Q: The target is a RelE/ParE family toxin from a type II toxin-antitoxin system of Alphaproteobacteria.

Target sequence: MPLEILRSPAAEADLFDIWAFIAEDSVSAADRHLRRLMEVLHTLAAAPAMGRERGELAPGLRSFPVGNYALYYRIEGNSLILVRALNAARQAEPDLFID

Starting nanobody: EVQLLESGGGLVQPGGSLRLSCAASGRTSSIISMAWFRQAPGKERELVSEIRYRGKTAYADSVKGRFTISRDNSKNTLYLQMNSLKPEDTAVYYCNAKGLETTGFEEYWGQGTLVTVSS

Co-folded model of the target and the binder:
Amino acid sequence: MPLEILRSPAAEADLFDIWAFIAEDSVSAADRHLRRLMEVLHTLAAAPAMGRERGELAPGLRSFPVGNYALYYRIEGNSLILVRALNAARQAEPDLFID
Amino acid sequence: EVQLLESGGGLVQPGGSLRLSCAASGRTSSIISMAWFRQAPGKERELVSEIRYRGKTAYADSVKGRFTISRDNSKNTLYLQMNSLKPEDTAVYYCNAKGLETTGFEEYWGQGTLVTVSS
């Protein structure tokens, strides 16, 4: 069975900000991109090892790229926890993953 | 889940005004944007106005300068102030919200409220 998906408050804010940024150009594109991000999350919940290990950023952290963004997540018990959703070009540092 | 309930529709003369309300309930913290759509007889549903996360607004060209969208976060209520109404504004007006749920990105719709502009 796929892991249960949970989202941290920071990840939810990231997703809202991604939507808002794209919506300045196109609401329909913003909708499609957010739907795509959620679809990838469901895929990761079924196969959580697909993401690259990012232990250098935080213990147990994994990342997976989606277009111009990267999903950062960890596994806790039977749950996949989305920790952050950040621009893929952004340099990731450990202080972004406190939670 | 989010539930939407419209009110404020009715019969009004050309040049008149109406204010529509849409009360949102449920998991309202998940809402990214809210909007008003309308559907006139024999036409497809069209966007009238939208208010987004962080407060940015947009309007269809046909209503710019006459309609104003606003949101009262303390009451979780969306408003549409409609001034200088014309017969072509006659339609069922629908409240719409977009939000993030556990299962994905979802859209929510109200039942609609009828606005008739007739002399």
């Amino acid at each position: 069975m796929p892991l249960e998906i949970l989202r941290s408050p920071a990840a939810e804010a990231d997703l809202f900000d991604i939507w808002a940024f794209i919506a300045e150009d196109s609401v329909s594109a913003a909708d499609r991109h957010l739907r795509r991000l959620m679809e990838v999350l469901h895929t990761l919940a079924a196969a959580p090892a697909m993401g690259r290990e990012r232990g250098e950023l935080a213990p147990g952290l994994r990342s997976f790229p989606v277009g111009n963004y990267a999903l950062y997540y960890r596994i806790e018990g039977n749950s996949l926890i989305l920790v952050r959703a950040l621009n893929a070009a952004r340099q990731a540092e450990p202080d972004l993953f406190i939670d | 889940e989010v539930q939407l309930l419209e009110s404020g529709g009715g019969l009004v003369q050309p040049g008149g005004s109406l204010r529509l309300s849409c009360a949102a309930s449920g998991r309202t913290s998940s809402i990214i944007s809210m909007a008003w759509f309308r559907q006139a007889p024999g036409k497809e549903r069209e966007l009238v106005s939208e208010i987004r996360y962080r407060g940015k607004t947009a309007y269809a060209d046909s209503v710019k300068g006459r309609f104003t969208i606003s949101r009262d976060n303390s009451k979780n209520t969306l408003y549409l102030q409609m001034n200088s109404l014309k017969p072509e504004d006659t339609a069922v007006y629908y409240c719409n919200a977009k939000g993030l749920e556990t299962t994905g990105f979802e859209e929510y719709w109200g039942q609609g409220t009828l606005v008739t502009v007739s002399s």

A: All structures and binding changes here are computational predictions, not observations.

Q: Is the nanobody replacement R52S worth synthesizing for tighter binding?

A: No, it is predicted to bind worse. In CDR2, R52 lies against target W19 and A23 and hydrogen-bonds to the A23 backbone. Serine only grazes W19, and new contacts elsewhere with target V27 and R35 apparently cannot compensate.

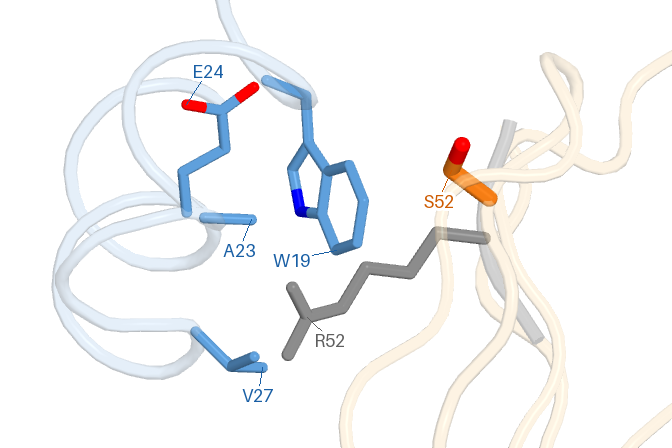
R52S, with the old side chain gray, the new one orange, and target W19, A23, E24 and V27 blue. The close-ups each come from a single predicted structure, whose polar contacts are dashed; only those that persist from model to model count as bonds in the text.

Q: Would you keep R52L or drop it?

A: Drop it; predicted binding suffers badly. No reliable pose emerges, but losses with both serine and leucine suggest that arginine's reach and hydrogen bonding matter.

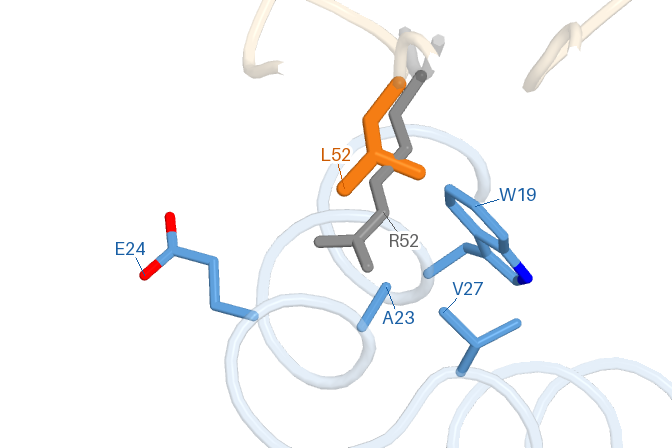
R52L beside target W19, A23, E24 and V27.

Q: Should Y53W go into affinity maturation?

A: No; it seems to undermine modelled binding severely. Binder Y53 rests against target F16. Tryptophan may be too bulky there, though the complex is too uncertain to tell.

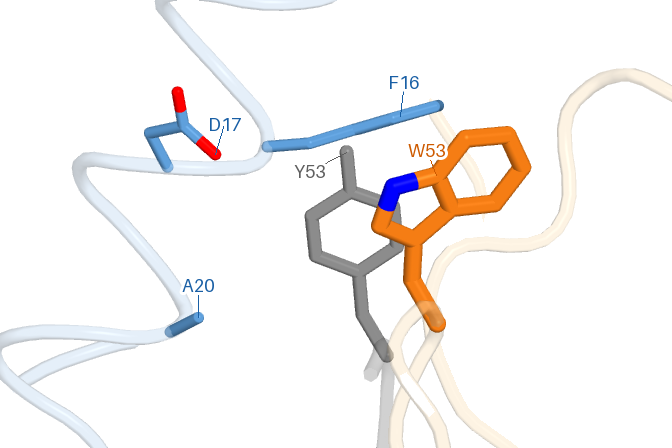
Y53W beside target F16, D17 and A20.

Q: Is E107D a poorer binder than the parent sequence?

A: Yes, it is predicted to be poorer. E107 in CDR3 only brushes target R35, and the aspartate design has no dependable pose, so contacts leave the loss unexplained.

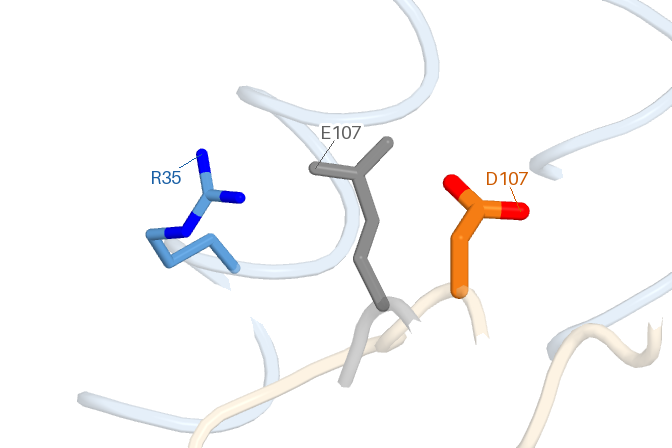
E107D beside target R35.

Q: If we make I31Y, do we lose affinity?

A: No, we gain predicted affinity, and I31Y joins the parent sequence. Either CDR1 side chain hardly touches target F16. Binder R52 trades packing against target A23 for a salt bridge with E24, so the benefit may be indirect.

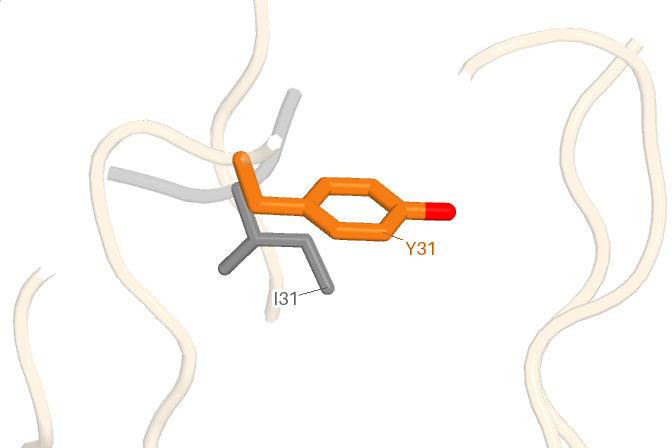
I31Y, with no target residue near enough to draw.

Q: Up, down or flat: how does T102Y affect binding?

A: About flat in the prediction, so it is not adopted. In CDR3, T102 skims target R7 and H42, whereas tyrosine packs against I5 and makes a backbone hydrogen bond to H42. Meanwhile, binder R52 exchanges its salt bridge with target E24 for a hydrogen bond to the A20 backbone, perhaps offsetting the gain.

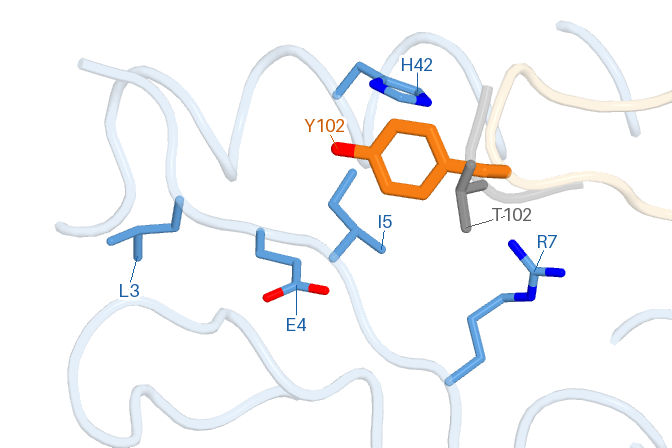
T102Y beside target I5, R7 and H42.

Q: Is A58L+T102Y+T103Y worth synthesizing?

A: Yes, likely; computed binding improves, and all three carry forward. Binder Y102 packs against target I5 and H42 and hydrogen-bonds with both. Binder position 103 loses its backbone bond to H42, while 58 makes no lasting contact before or after. Y102 looks important, but alone it brings no gain, so the credit stays with the combination.

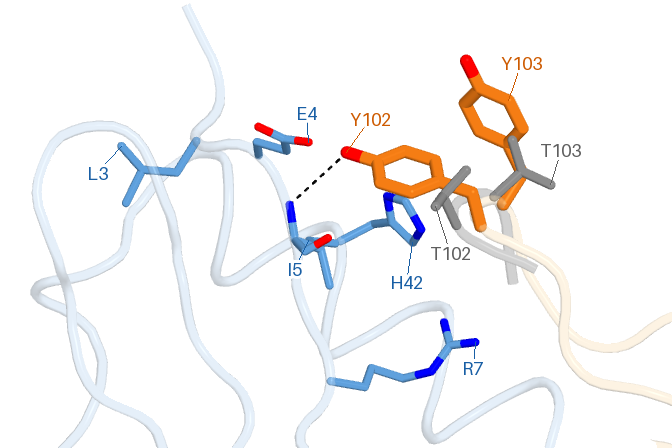
T102Y+T103Y beside target I5, R7 and H42.

Q: Would you keep L100F or drop it?

A: Drop it; predicted binding suffers. Binder L100 sits in a hydrophobic patch of target L15, F16, L34 and M38. Phenylalanine keeps these and adds R7, but binder Y102 loses its hold on target I5 and its bond to H42, even as binder Y103 gains one. The larger ring may displace the loop.

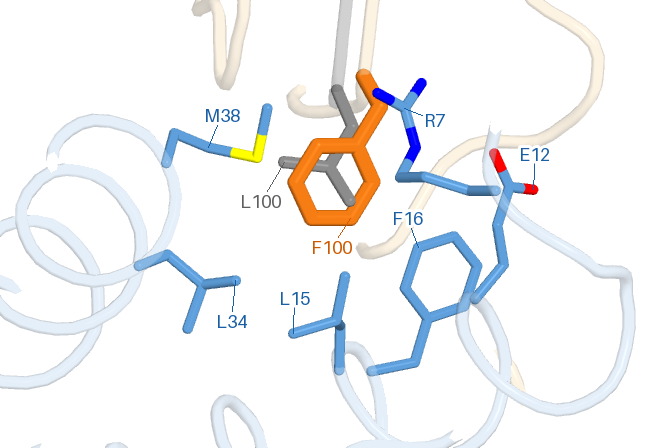
L100F beside target R7, L15, F16, L34 and M38.

Q: Should S33L go into affinity maturation?

A: No; it is expected to weaken binding. Both side chains meet target W19, but binder K98 stops packing against target D31, possibly because leucine crowds it.

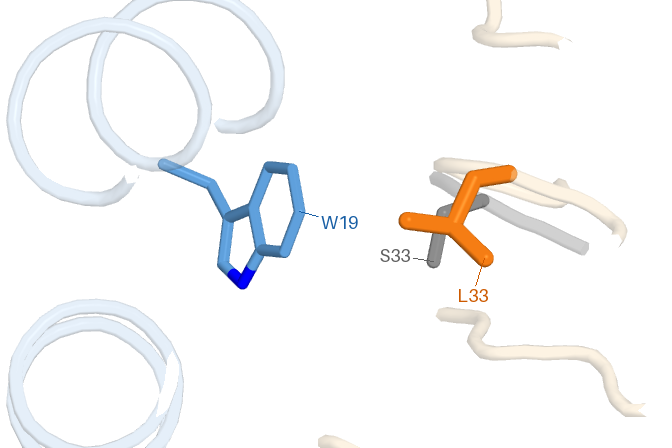
S33L beside target W19.

Q: Is F105T a poorer binder than the parent sequence?

A: No, it is predicted to bind better and becomes the parent sequence. In CDR3, F105 lies against target D31, L34 and R35. Threonine gives up R35 but hydrogen-bonds to D31, a plausible benefit of placing a hydroxyl near a carboxylate. Other contacts shift too: target W19 meets binder K98 instead of S33, and target R7 bonds to the backbone of binder L100 instead of E101.

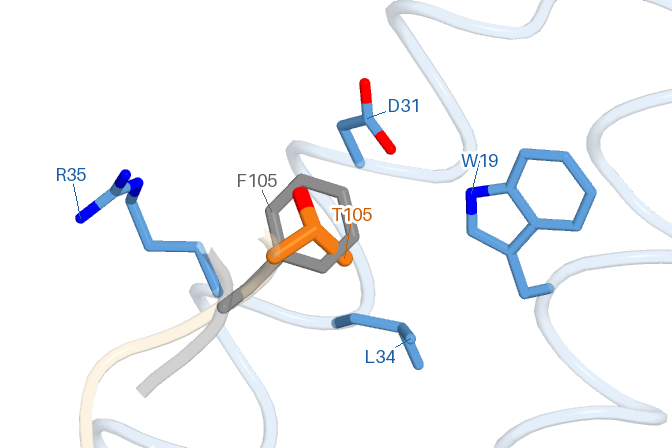
F105T beside target W19, D31, L34 and R35.

Q: If we make S30K, do we lose affinity?

A: No, predicted affinity is about the same, and the parent sequence stands. Serine grazes target F16, and lysine adds only a glancing contact with E12, forming no salt bridge.

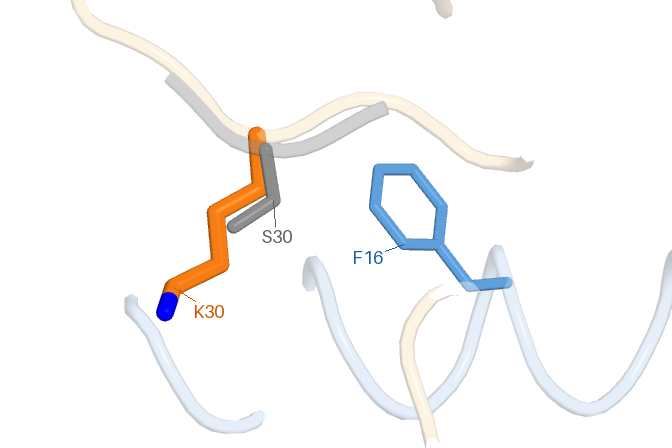
S30K beside target F16.

Q: Up, down or flat for Y102W?

A: Essentially flat, as modelled, so tyrosine stays. Both residues lean on target H42 and bond to it through their backbone, so the bigger ring seems to add nothing.

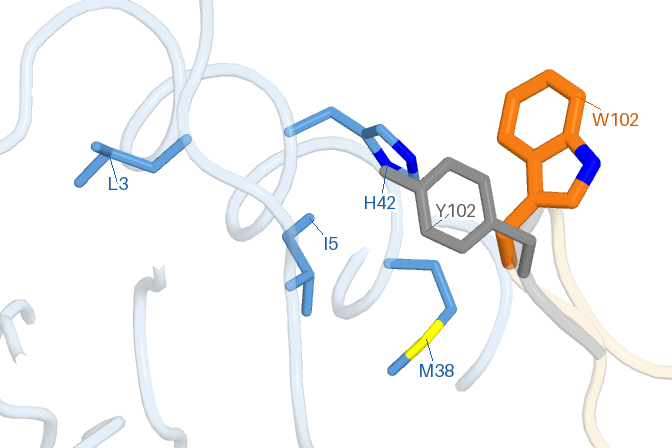
Y102W beside target L3, I5, M38 and H42.

Q: Is K98W worth synthesizing?

A: No, it is predicted to bind far worse. Binder K98 lies along target W19 and forms a salt bridge with D31. This design cannot be placed reliably, but tryptophan's missing charge and added bulk are both plausible causes.

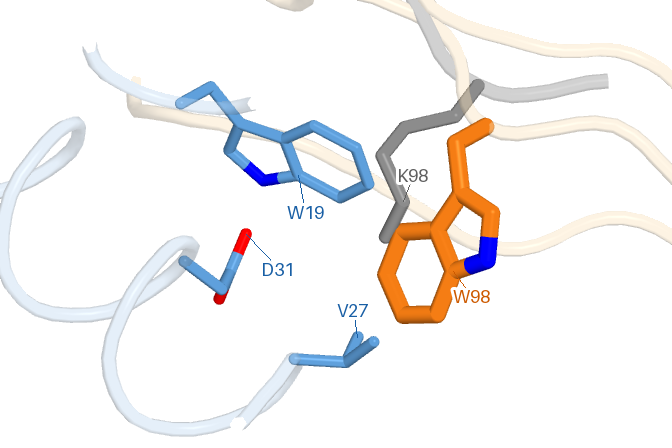
K98W beside target W19, V27 and D31.

Q: Would you keep I32L+T105L or drop it?

A: Keep it as the parent sequence; computed binding improves. Binder L32 retains target F16 and W19 and also reaches L34. Binder L105 gives up the hydrogen bond to target D31 and packs against D31 and R35 rather than D31 and L34. Among other shifts, binder R52 returns to packing against target A23 and loses its E24 salt bridge. Better hydrophobic fit may explain the gain, but neither replacement is tested alone.

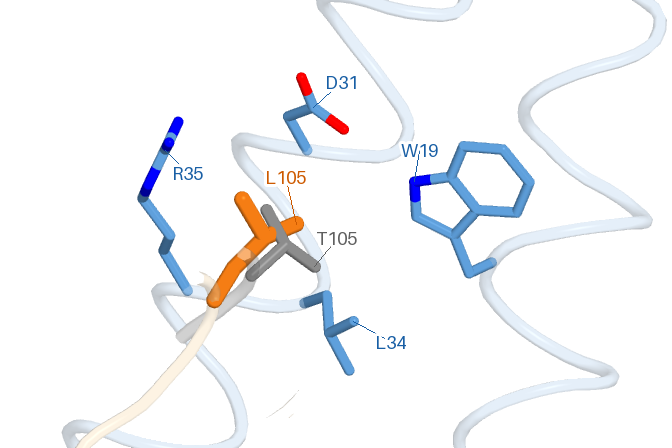
T105L beside target W19, D31, L34 and R35.

Q: Should S30L go into affinity maturation?

A: It is optional; predicted binding seems unaffected, so serine stays. Leucine turns a faint touch on target F16 into packing, yet the extra contact brings no evident benefit.

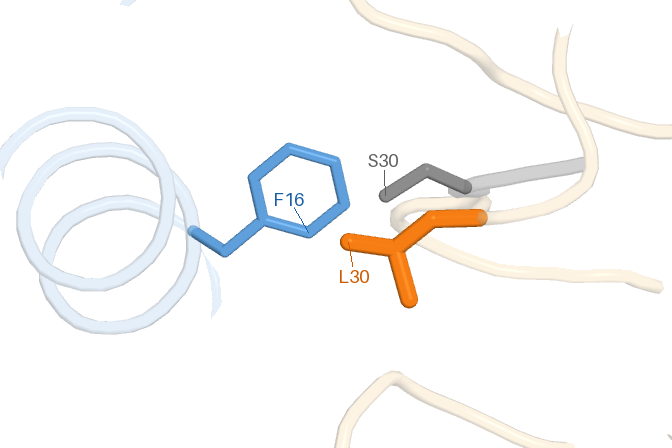
S30L beside target F16.

Q: Is S30G+Y102M+L105F a poorer binder than the parent sequence?

A: Yes, far poorer by prediction. Binder positions 30 and 105 keep their contacts, but M102 only rests against target H42, losing tyrosine's hydrogen bonds and its packing against I5. The backbone bonds from binder L100 and E101 to target R7 also vanish. CDR3 probably loosens, though no single replacement can be blamed.

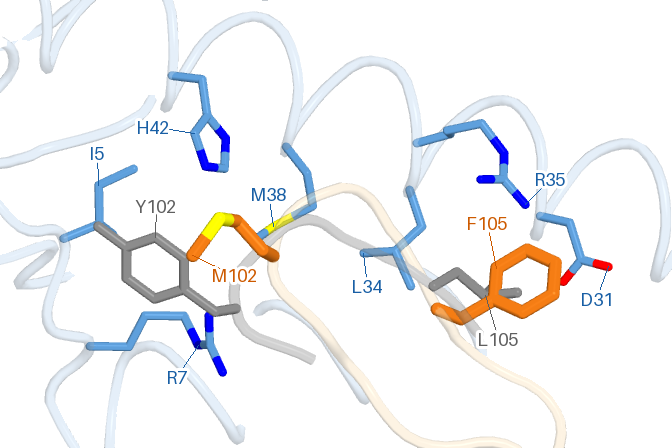
Y102M+L105F beside target I5, R7, D31, R35 and H42.

Q: If we make Y53L+L105E, do we lose affinity?

A: Yes, predicted affinity falls sharply, with no trustworthy pose. Y53L removes the ring lying against target F16, and L105E puts a negative charge near target D31. Either could be responsible.

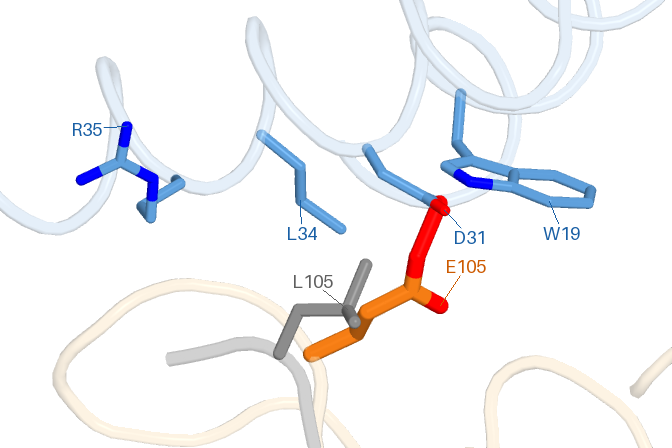
L105E beside target W19, D31, L34 and R35.

Q: Which design is best overall?

A: The one carrying I31Y+I32L+A58L+T102Y+T103Y+F105L. It is predicted to bind far better than the starting nanobody, with a confidently modelled interface.

Final sequence: EVQLLESGGGLVQPGGSLRLSCAASGRTSSYLSMAWFRQAPGKERELVSEIRYRGKTLYADSVKGRFTISRDNSKNTLYLQMNSLKPEDTAVYYCNAKGLEYYGLEEYWGQGTLVTVSS

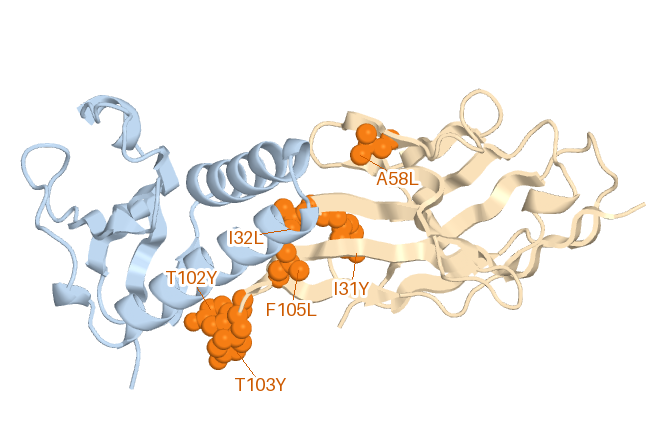
The final complex, with the target pale blue, the binder pale orange, and side chains that differ from the start as orange spheres.

Q: What does this target want from a binder?

A: The predictions favor well-fitted hydrophobic side chains over target L15, F16, W19, L34 and M38, supplied by binder L32, Y53 and L100. Around them they favor long, positively charged residues: binder R52 reaches the target's A23 backbone, and binder K98 pairs with target D31. Binder R54 and K56 pair with target D17 and E24, though neither is varied.

In CDR3, they favor an aromatic residue at 102 against target H42, along with backbone hydrogen bonds to target R7. At binder 105, threonine beats phenylalanine, and leucine does well together with L32. Binder Y31 helps with little direct contact, while L58 and Y103 are supported only in combination with Y102.

They disfavor shortening binder R52 or E107, putting tryptophan at 98, and enlarging 33, 53 or 100. Methionine at 102, leucine at 53 and glutamate at 105 are suspect, but appear only in combined replacements. Extra contact at binder 30 brings no predicted gain.